The target is a DUF6382 domain-containing protein from Lachnospiraceae.

Target sequence: MQIDYKRDLNHTYVILQEEKEPDTASYQIRMLLTNAIPGLLDCKIGKMDDKTLFYYEVTSKQSLQSVFEQRSIGAEALRKLFEQLLDLLEELGQYLLAPDGLVLQPELVFADANLENFSFCYLPGKQGHTGCFQKQIRELMEYLLPKLDHQEQDAVVLGYGLYREISAEIFSVEMIQALLYQTGKEKKETTEQEGKERPRACLKNI

Starting nanobody (VHH), numbered sequentially along the chain: DVQLQASGGGSVQAGGSLRLSCVASQNISSFRRVGWYRQVPGSQRERVALIWGDRTNYAGSVEGRFTISRDNAKNSIYLQMNNLKPEDSAVYYCRAKRALSYWGQGTQVTVSS

The two are predicted to dock like this:
């Protein structure tokens, strides 16, 4: 996968090109181009020398690699990142998009200046197999572990707790939600909702 | 922990308007994800409107007719419903989410032709 950047008037783009040409008539590409999917960067397709290029709008955003090159990550930012990632999995289920299409490399996950909003690239068809999402999220956490603010106990507890759950043989969204709840400002409540009342995300192995 | 109270439902003729309100028991400014869902008996609950951070999203069937909003100072989430149709008749539920989801008890909307 090739990664390029382009600045245009008042816009900045990240440009992704897959090694194999994608099927530009696919359902996944149509969903990306015709919908503003919450949590995903706005995406456009272009051609250059008969190669398909994916343009992601990143104006006024920085990659996690850029943000955390010289600073540590605290519990609040870490919590928001993973909450928004789990919320994005629910959105992908809404649009029938596989989680494996997410691109979770630190240079391709973006944040606003105040670390309130995180945005993700979706690249259909080629980021892997079942379990490719779990590998990517594990690798993202491995990038973040040395960046933890060790002066902040909650950041250490959350960071290593998340890494343990992400690295487990069976990935559990519910266990990650419990960790995020325990370290956040909200008190842990009985998480039942009756099973019949909770909207069920289409999250099988993630 | 957080309780949501939905209100504003009722009966209205087609073409009419209603405004749903959802009041939280505590500050909701930290809830990046709030929304309205609806359910007709015998069907799955479907999402109608969503606020995610600074963005909004609507179901295609209500786009242009419904507007979701929030007022963090009043711990409230709203759904303005204009040009109502009989197919909009349902129980409407508000939702607020951080790590966990919190749901309102529902408010009935009935649109007669």
């Amino acid at each position: 996968m090739q990664i390029d950047y382009k600045r245009d008037l008042n816009h900045t783009y990240v440009i992704l090109q897959e090694e194999k040409e994608p099927d530009t008539a696919s359902y996944q590409i149509r969903m990306l181009l015709t919908n503003a999917i919450p949590g995903l960067l706005d995406c456009k397709i272009g051609k250059m020398d008969d190669k398909t290029l994916f343009y992601y709008e990143v104006t006024s955003k920085q990659s996690l690699q850029s943000v955390f090159e010289q600073r540590s990550i605290g519990a609040e930012a870490l919590r928001k990142l993973f909450e928004q990632l789990l919320d994005l999995l629910e959105e992908l289920g809404q649009y029938l998009l596989a989680p494996d299409g997410l691109v979770l490399q630190p240079e391709l996950v973006f944040a606003d200046a105040n670390l309130e909003n995180f945005s993700f690239c979706y690249l259909p068809g080629k980021q892997g197999h079942t379990g490719c999402f779990q590998k990517q999220i594990r690798e993202l956490m491995e990038y973040l572990l040395p960046k933890l603010d060790h002066q902040e106990q909650d950041a250490v507890v959350l960071g290593y707790g998340l890494y343990r759950e992400i690295s487990a043989e069976i990935f559990s969204v519910e266990m990650i939600q419990a960790l995020l709840y325990q370290t956040g400002k909200e008190k842990k409540e009985t998480t039942e909702q009756e099973g019949k009342e909770r909207p069920r995300a289409c999250l099988k192995n993630i | 922990d957080v309780q949501l109270q939905a209100s504003g439902g009722g009966s209205v003729q087609a073409g009419g308007s209603l405004r749903l309100s959802c009041v939280a028991s505590q500050n909701i400014s930290s809830f990046r994800r709030v929304g309205w869902y609806r359910q007709v008996p015998g069907s799955q609950r479907e999402r109608v409107a969503l606020i995610w951070g600074d963005r909004t999203n609507y179901a295609g069937s209500v786009e242009g007719r419904f507007t979701i909003s929030r007022d963090n100072a009043k711990n409230s989430i709203y759904l303005q419903m204009n040009n109502l149709k009989p197919e909009d008749s349902a129980v409407y539920y508000c939702r607020a989410k951080r790590a966990l989801s919190y749901w309102g008890q529902g408010t009935q909307v009935t649109v007669s032709s």

All structures and binding effects here are computed predictions, not measurements.

Problem: How does the binder fare with Lys97→Gly/Ser101→Gly in CDR3?

Solution: It ranks far lower than the starting design. Gly97 cannot keep lysine's salt bridge to the target's helical Asp87, and Gly101 only grazes target Gln177 and Tyr181. The pose shifts, and binder Ala99 and Leu100 lose contacts. Lost charge and a looser loop could both contribute.

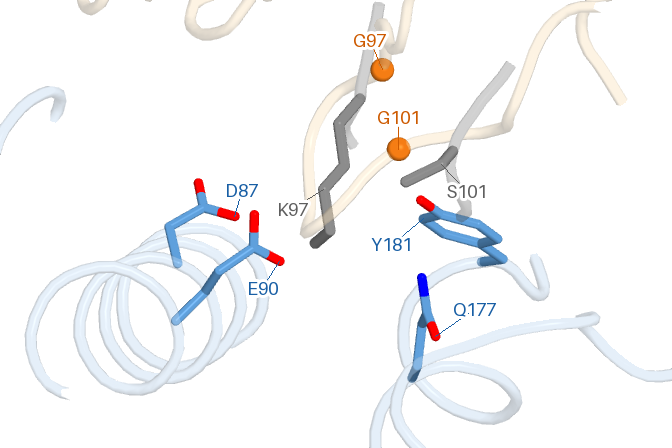
Lys97→Gly/Ser101→Gly near target Asp87 and Tyr181, with old side chains gray, new ones orange and target residues blue. These views use one predicted model apiece and draw its polar contacts as dashes; the text counts only contacts that most of the models share.

Problem: What does Ser101→Thr/Tyr102→Phe do in CDR3?

Solution: This variant underperforms the starting design in silico. Position 101 has no stable contact either way, while removing the hydroxyl at 102 ends a faint touch on target Tyr181. Binder Trp52 also loses target Leu88 and Glu91, a distant effect the local contacts do not explain.

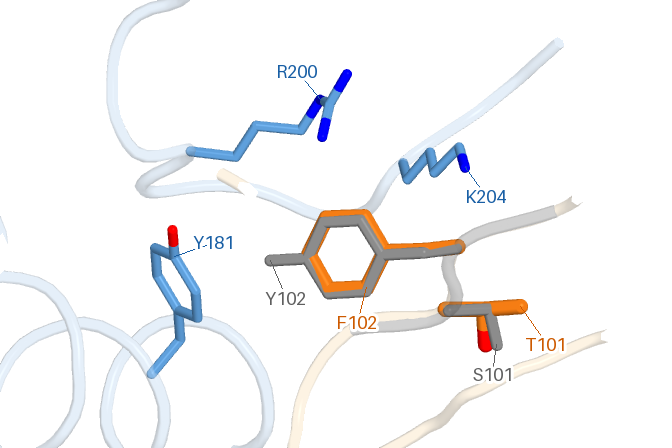
Ser101→Thr/Tyr102→Phe with target Tyr181, Arg200 and Lys204, the old binder overlaid on the new pose.

Problem: What follows from Trp52→Tyr in CDR2?

Solution: The variant ranks higher and becomes the running best. Tryptophan lay against target Pro38, Gly39, Gln84, Asp87, Leu88 and Glu91, whereas tyrosine keeps only Pro38. Contacts alone do not explain the gain, though a smaller ring may fit more easily between the target's loop and helix.

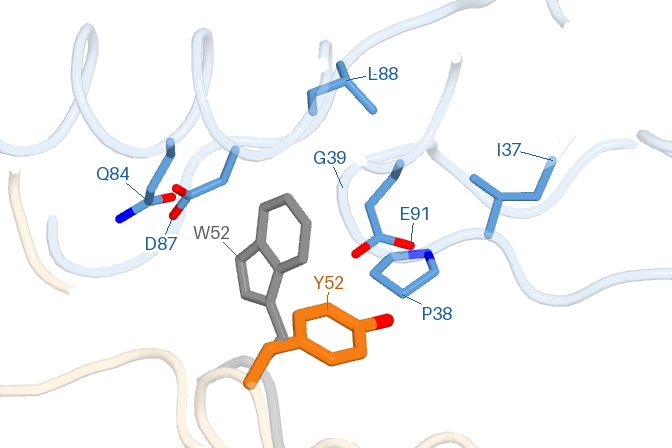
Trp52→Tyr beside target Pro38, Gln84, Asp87 and Glu91.

Problem: How does Arg33→Ser/Tyr52→Trp, in CDR1 and CDR2, compare?

Solution: It ranks far below the running best. No reliable pose emerges. Binder Arg33 had formed salt bridges with target Glu90 and Glu91, which serine cannot do. Since the starting design docked with Trp52, losing the arginine is the likelier cause.

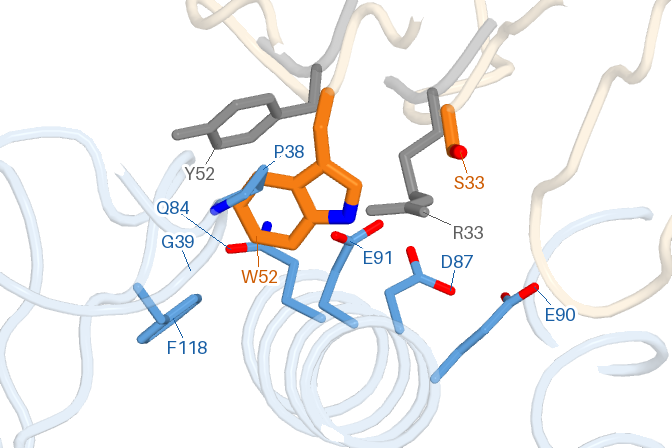
Arg33→Ser/Tyr52→Trp with target Pro38, Asp87, Glu90 and Glu91.

Problem: What about Arg33→Tyr/Leu50→Glu, in the same loops?

Solution: The variant underperforms badly in silico. Its placement on the target is too uncertain to assign contacts. Tyrosine removes the charge facing target Glu90 and Glu91, while glutamate puts an acid where leucine met the nonpolar target Pro38. Either could be harmful.

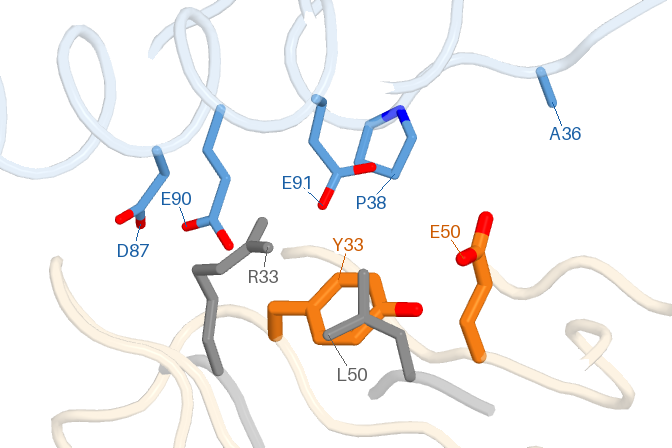
Arg33→Tyr/Leu50→Glu with target Pro38, Glu90 and Glu91.

Problem: Does Gly53→Val in CDR2 change the ranking?

Solution: It ranks about level with the running best and is not kept. Valine, like glycine, only brushes target Asn117. Elsewhere, binder Arg32 and Arg47 gain contacts while Leu50 and Asn57 lose target Pro38, perhaps an even trade.

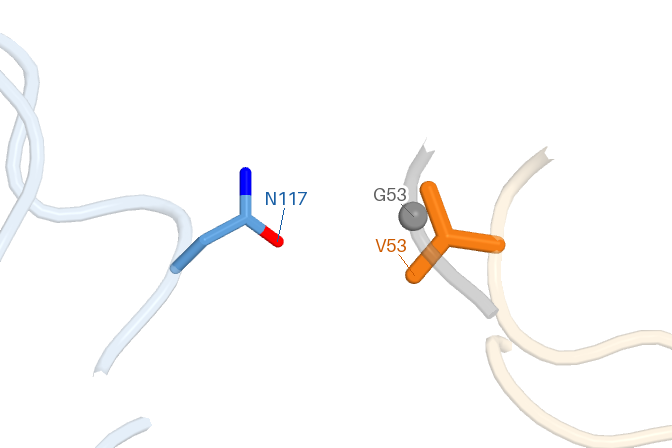
Gly53→Val beside target Asn117.

Problem: What is the effect of Arg32→Asn/Lys97→Arg in CDR1 and CDR3?

Solution: The pair ranks lower. Asn32 stays against target Gln84 but lacks arginine's hydrogen bond to Asn117. Arg97 keeps the salt bridge to target Asp87 and adds Glu90, and the pose shifts. An extra salt bridge does not guarantee a better prediction.

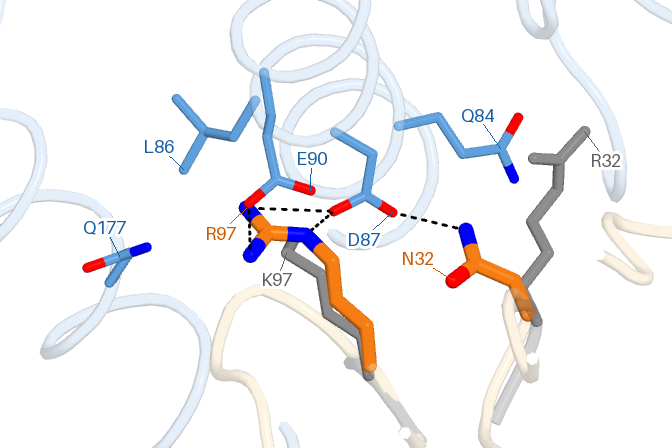
Arg32→Asn/Lys97→Arg with target Gln84, Asp87 and Glu90, the old binder overlaid on the new pose.

Problem: How does Arg55→Asn/Lys97→Asn, in CDR2 and CDR3, fare?

Solution: It ranks much lower. Binder Arg55 had paired with target Asp42, and Lys97 with Asp87. The shorter, neutral asparagines make neither salt bridge, a plausible cost on this acidic surface, though their shares cannot be separated.

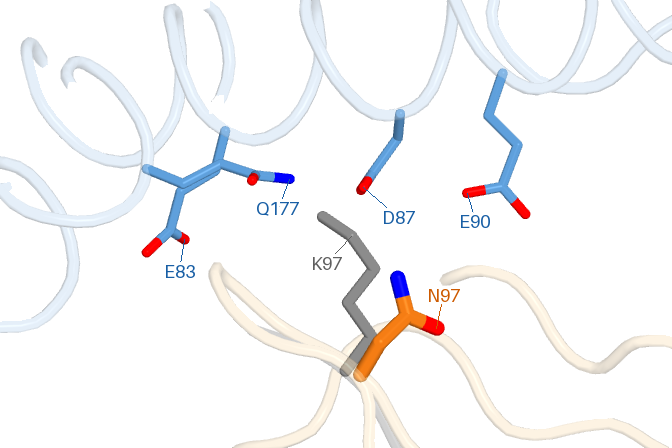
Lys97→Asn near target Glu83, Asp87 and Glu90.

Problem: What happens with Arg98→Met/Ala99→Gly in CDR3?

Solution: In silico, it underperforms by a wide margin. Arg98 only skimmed target Glu83 and Asp87, and methionine skims Glu83 alone. Gly99 trades alanine's packing against target Leu180 and Tyr181 for a backbone hydrogen bond to Tyr181, and the pose moves. The missing methyl group or the missing charge may matter.

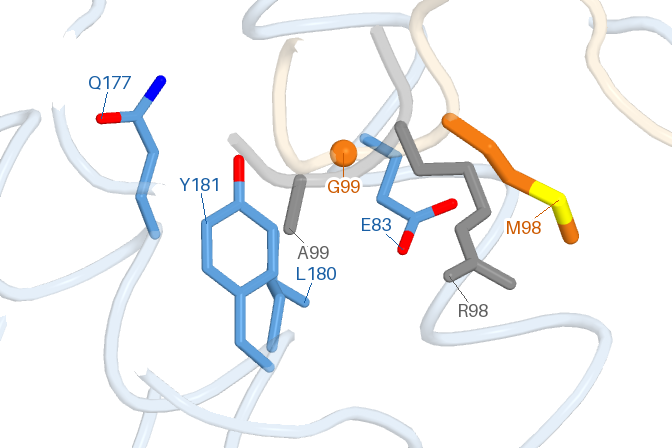
Arg98→Met/Ala99→Gly with target Glu83, Leu180 and Tyr181.

Problem: What comes of Gly53→Phe/Asn57→His in CDR2?

Solution: The variant outperforms the running best in silico and replaces it. Phe53 rests against target Gln84, Glu116 and Asn117, surface that glycine and valine hardly reached. His57 keeps target Pro38 and adds packing and a hydrogen bond to the backbone at Ala36. Together these seem to outweigh binder Arg32's lost hydrogen bond to Asn117.

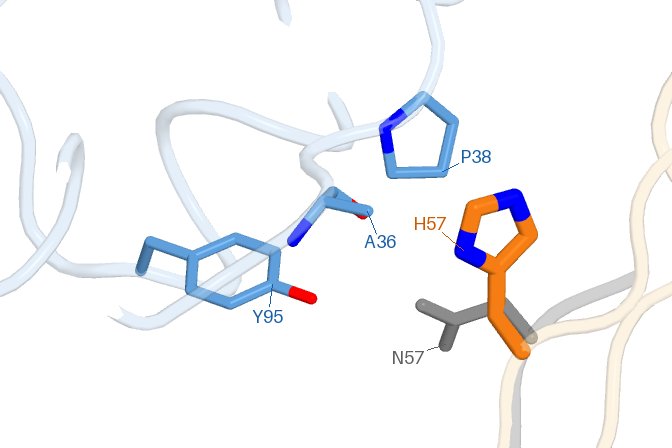
Asn57→His with target Ala36, Pro38 and Tyr95.

Problem: How does Phe53→Tyr in CDR2 compare?

Solution: It ranks lower. Tyrosine keeps target Asn117 but loses Gln84 and Glu116, and binder Leu50 leaves Pro38. New hydrogen bonds from binder Arg32 do not compensate. The added hydroxyl may stop the ring from settling as phenylalanine does.

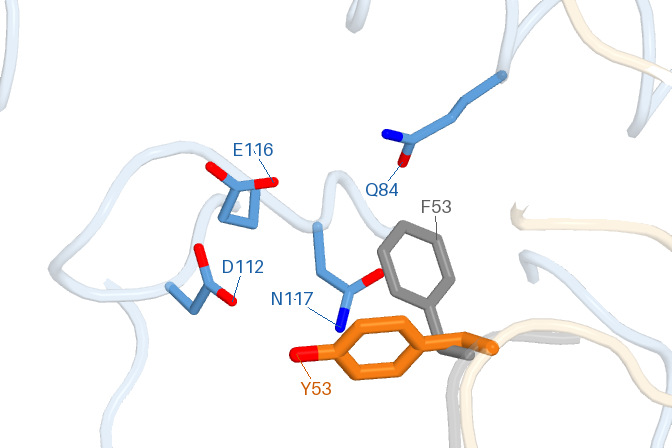
Phe53→Tyr with target Gln84, Glu116 and Asn117.

Problem: What does Arg95→Phe do at the base of CDR3?

Solution: This mutation ranks far lower. The salt bridge to target Glu90 disappears, and phenylalanine finds no lasting partner. Binder Arg33 also loses Glu90 and Ala99 loses packing, although Lys97 picks up Glu90. Arg95 appears to anchor the surrounding charge network.

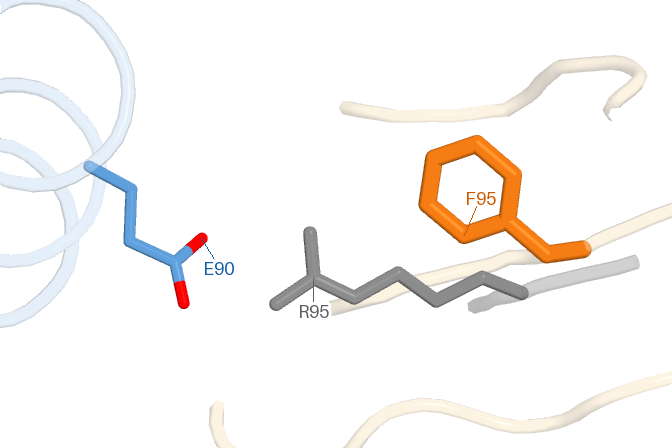
Arg95→Phe near target Glu90.

Problem: Where does Arg32→Leu/Leu100→Val, in CDR1 and CDR3, rank?

Solution: It ranks well below the running best, a large drop. Neither arginine nor leucine at 32 holds a stable contact here, and Val100 still meets target Tyr181. The contacts leave this result unexplained.

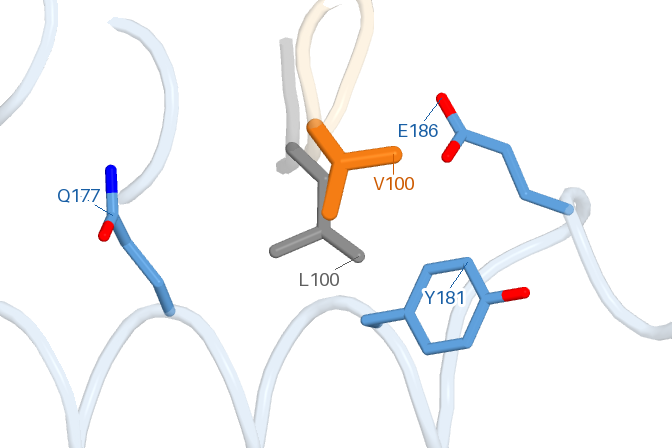
Leu100→Val with target Gln177, Tyr181 and Glu186.

Problem: What is the result of Tyr52→Val in CDR2?

Solution: The variant underperforms in silico. Valine still touches target Pro38, but binder Leu50 loses that proline, Phe53 loses Glu116, and Arg55 loses its salt bridge to Asp42. Tyrosine may be the size that supports this loop, with valine too small and tryptophan too bulky.

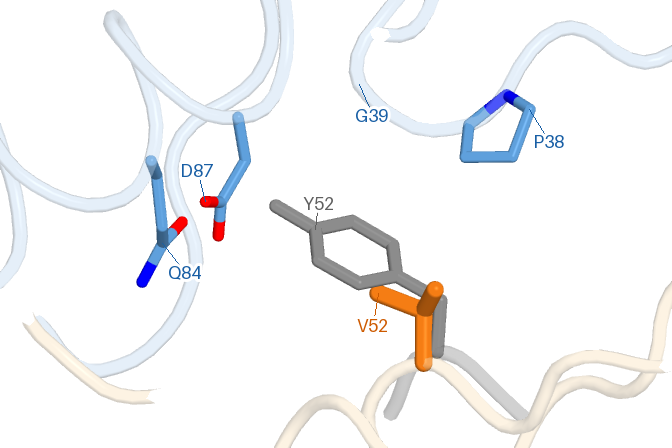
Tyr52→Val with target Pro38, Gln84 and Asp87.

Problem: How does the binder respond to Ala99→Met in CDR3?

Solution: It ranks lower. Methionine keeps alanine's packing against target Glu83, Leu180 and Tyr181 and adds Gln177, but the binder's backbone hydrogen bond to Glu83 is gone. The longer side chain may hold the loop away from these helices.

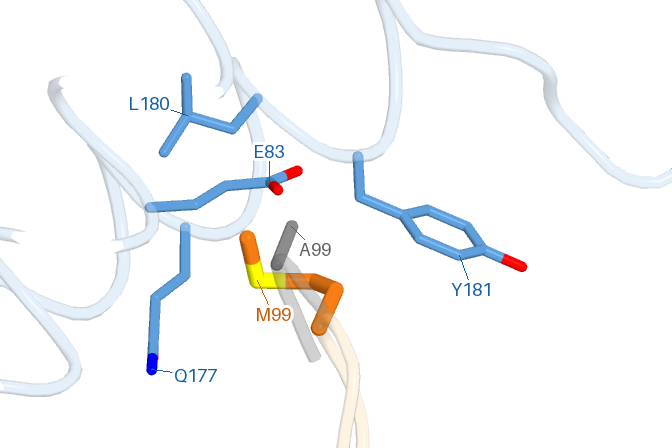
Ala99→Met with target Glu83, Gln177, Leu180 and Tyr181.

Problem: What about Leu50→Phe/Leu100→Gly in CDR2 and CDR3?

Solution: The pair underperforms heavily in silico. Phe50 preserves contact with target Pro38, but Gly100 gives up Tyr181. The pose shifts and binder Arg33 leaves target Asp87. Lost nonpolar packing is a plausible cause, though the larger ring at 50 may contribute.

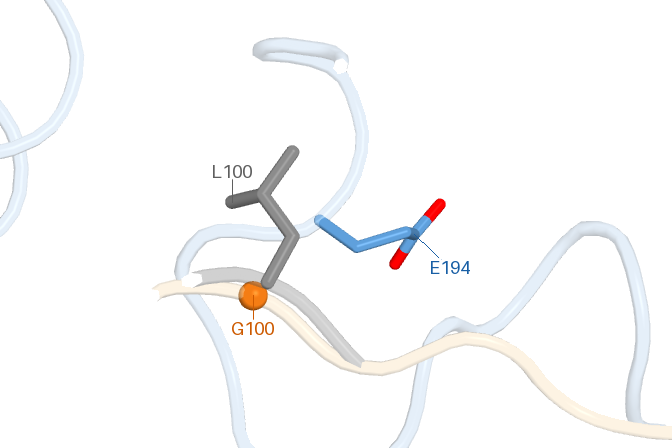
Leu100→Gly with target Glu194, the old binder overlaid on the new pose.

Problem: How does Ser30→Leu/Arg33→Lys in CDR1 fare?

Solution: It ranks higher and becomes the running best. Leu30 reaches target Glu189, where serine had no stable contact. Lys33 sheds some of arginine's packing but keeps the salt bridges to target Glu90 and Glu91. Binder Gln26, Arg47 and Tyr52 also gain contacts with target Thr190, Tyr95 and Asp87, respectively. Neither mutation can take sole credit.

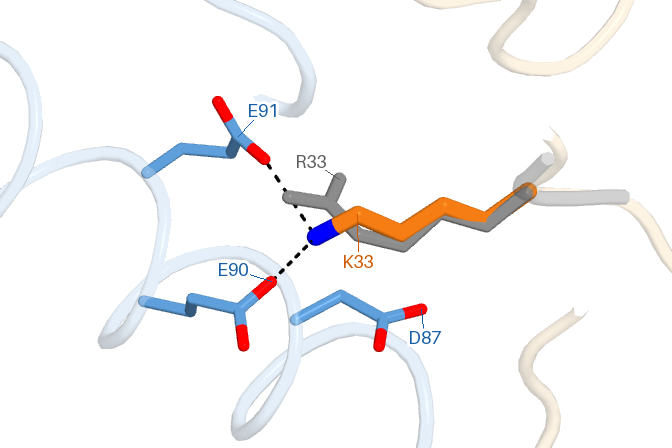
Arg33→Lys with target Asp87, Glu90 and Glu91.

The best design overall carries Ser30→Leu/Arg33→Lys/Trp52→Tyr/Gly53→Phe/Asn57→His. It ranks far higher than the start, and its interface is predicted with confidence.

Final sequence: DVQLQASGGGSVQAGGSLRLSCVASQNISLFRKVGWYRQVPGSQRERVALIYFDRTHYAGSVEGRFTISRDNAKNSIYLQMNNLKPEDSAVYYCRAKRALSYWGQGTQVTVSS

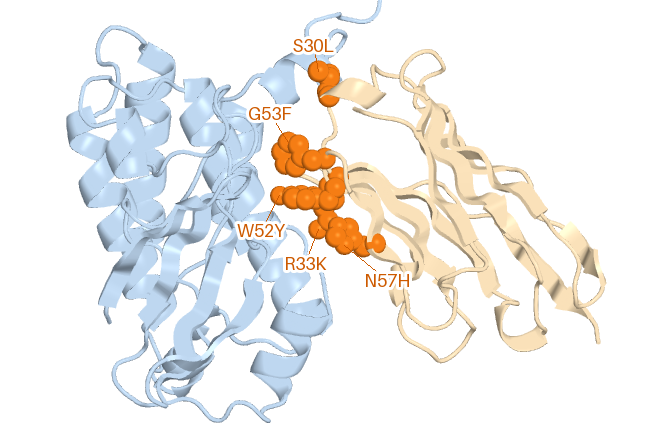
The final complex, with the target pale blue, the binder pale orange and side chains that differ from the start as orange spheres.

The predictions favor positive charge facing the target's acidic helix: binder Lys33 and Arg95 at Glu90, Lys33 and framework Arg47 at Glu91, and Lys97 at Asp87. Binder Arg55 adds a salt bridge to the loop residue Asp42. Every variant that neutralizes position 33, 55, 95 or 97 ranks far lower, though only Arg95 is changed alone.

Around these charges, the models favor well-fitted side chains over sheer bulk. Binder Leu50, Tyr52 and His57 cover the target's Ala36 and Pro38 loop, and Phe53 lies against Gln84, Glu116 and Asn117. In CDR3, small Ala99 and nonpolar Leu100 meet the helix bearing target Leu180 and Tyr181, while Leu30 in CDR1 extends the interface to Glu189.

The predictions argue against removing the basic residues, putting glycine into CDR3, enlarging Ala99, adding a hydroxyl to Phe53, or exchanging Tyr52 for tryptophan or valine.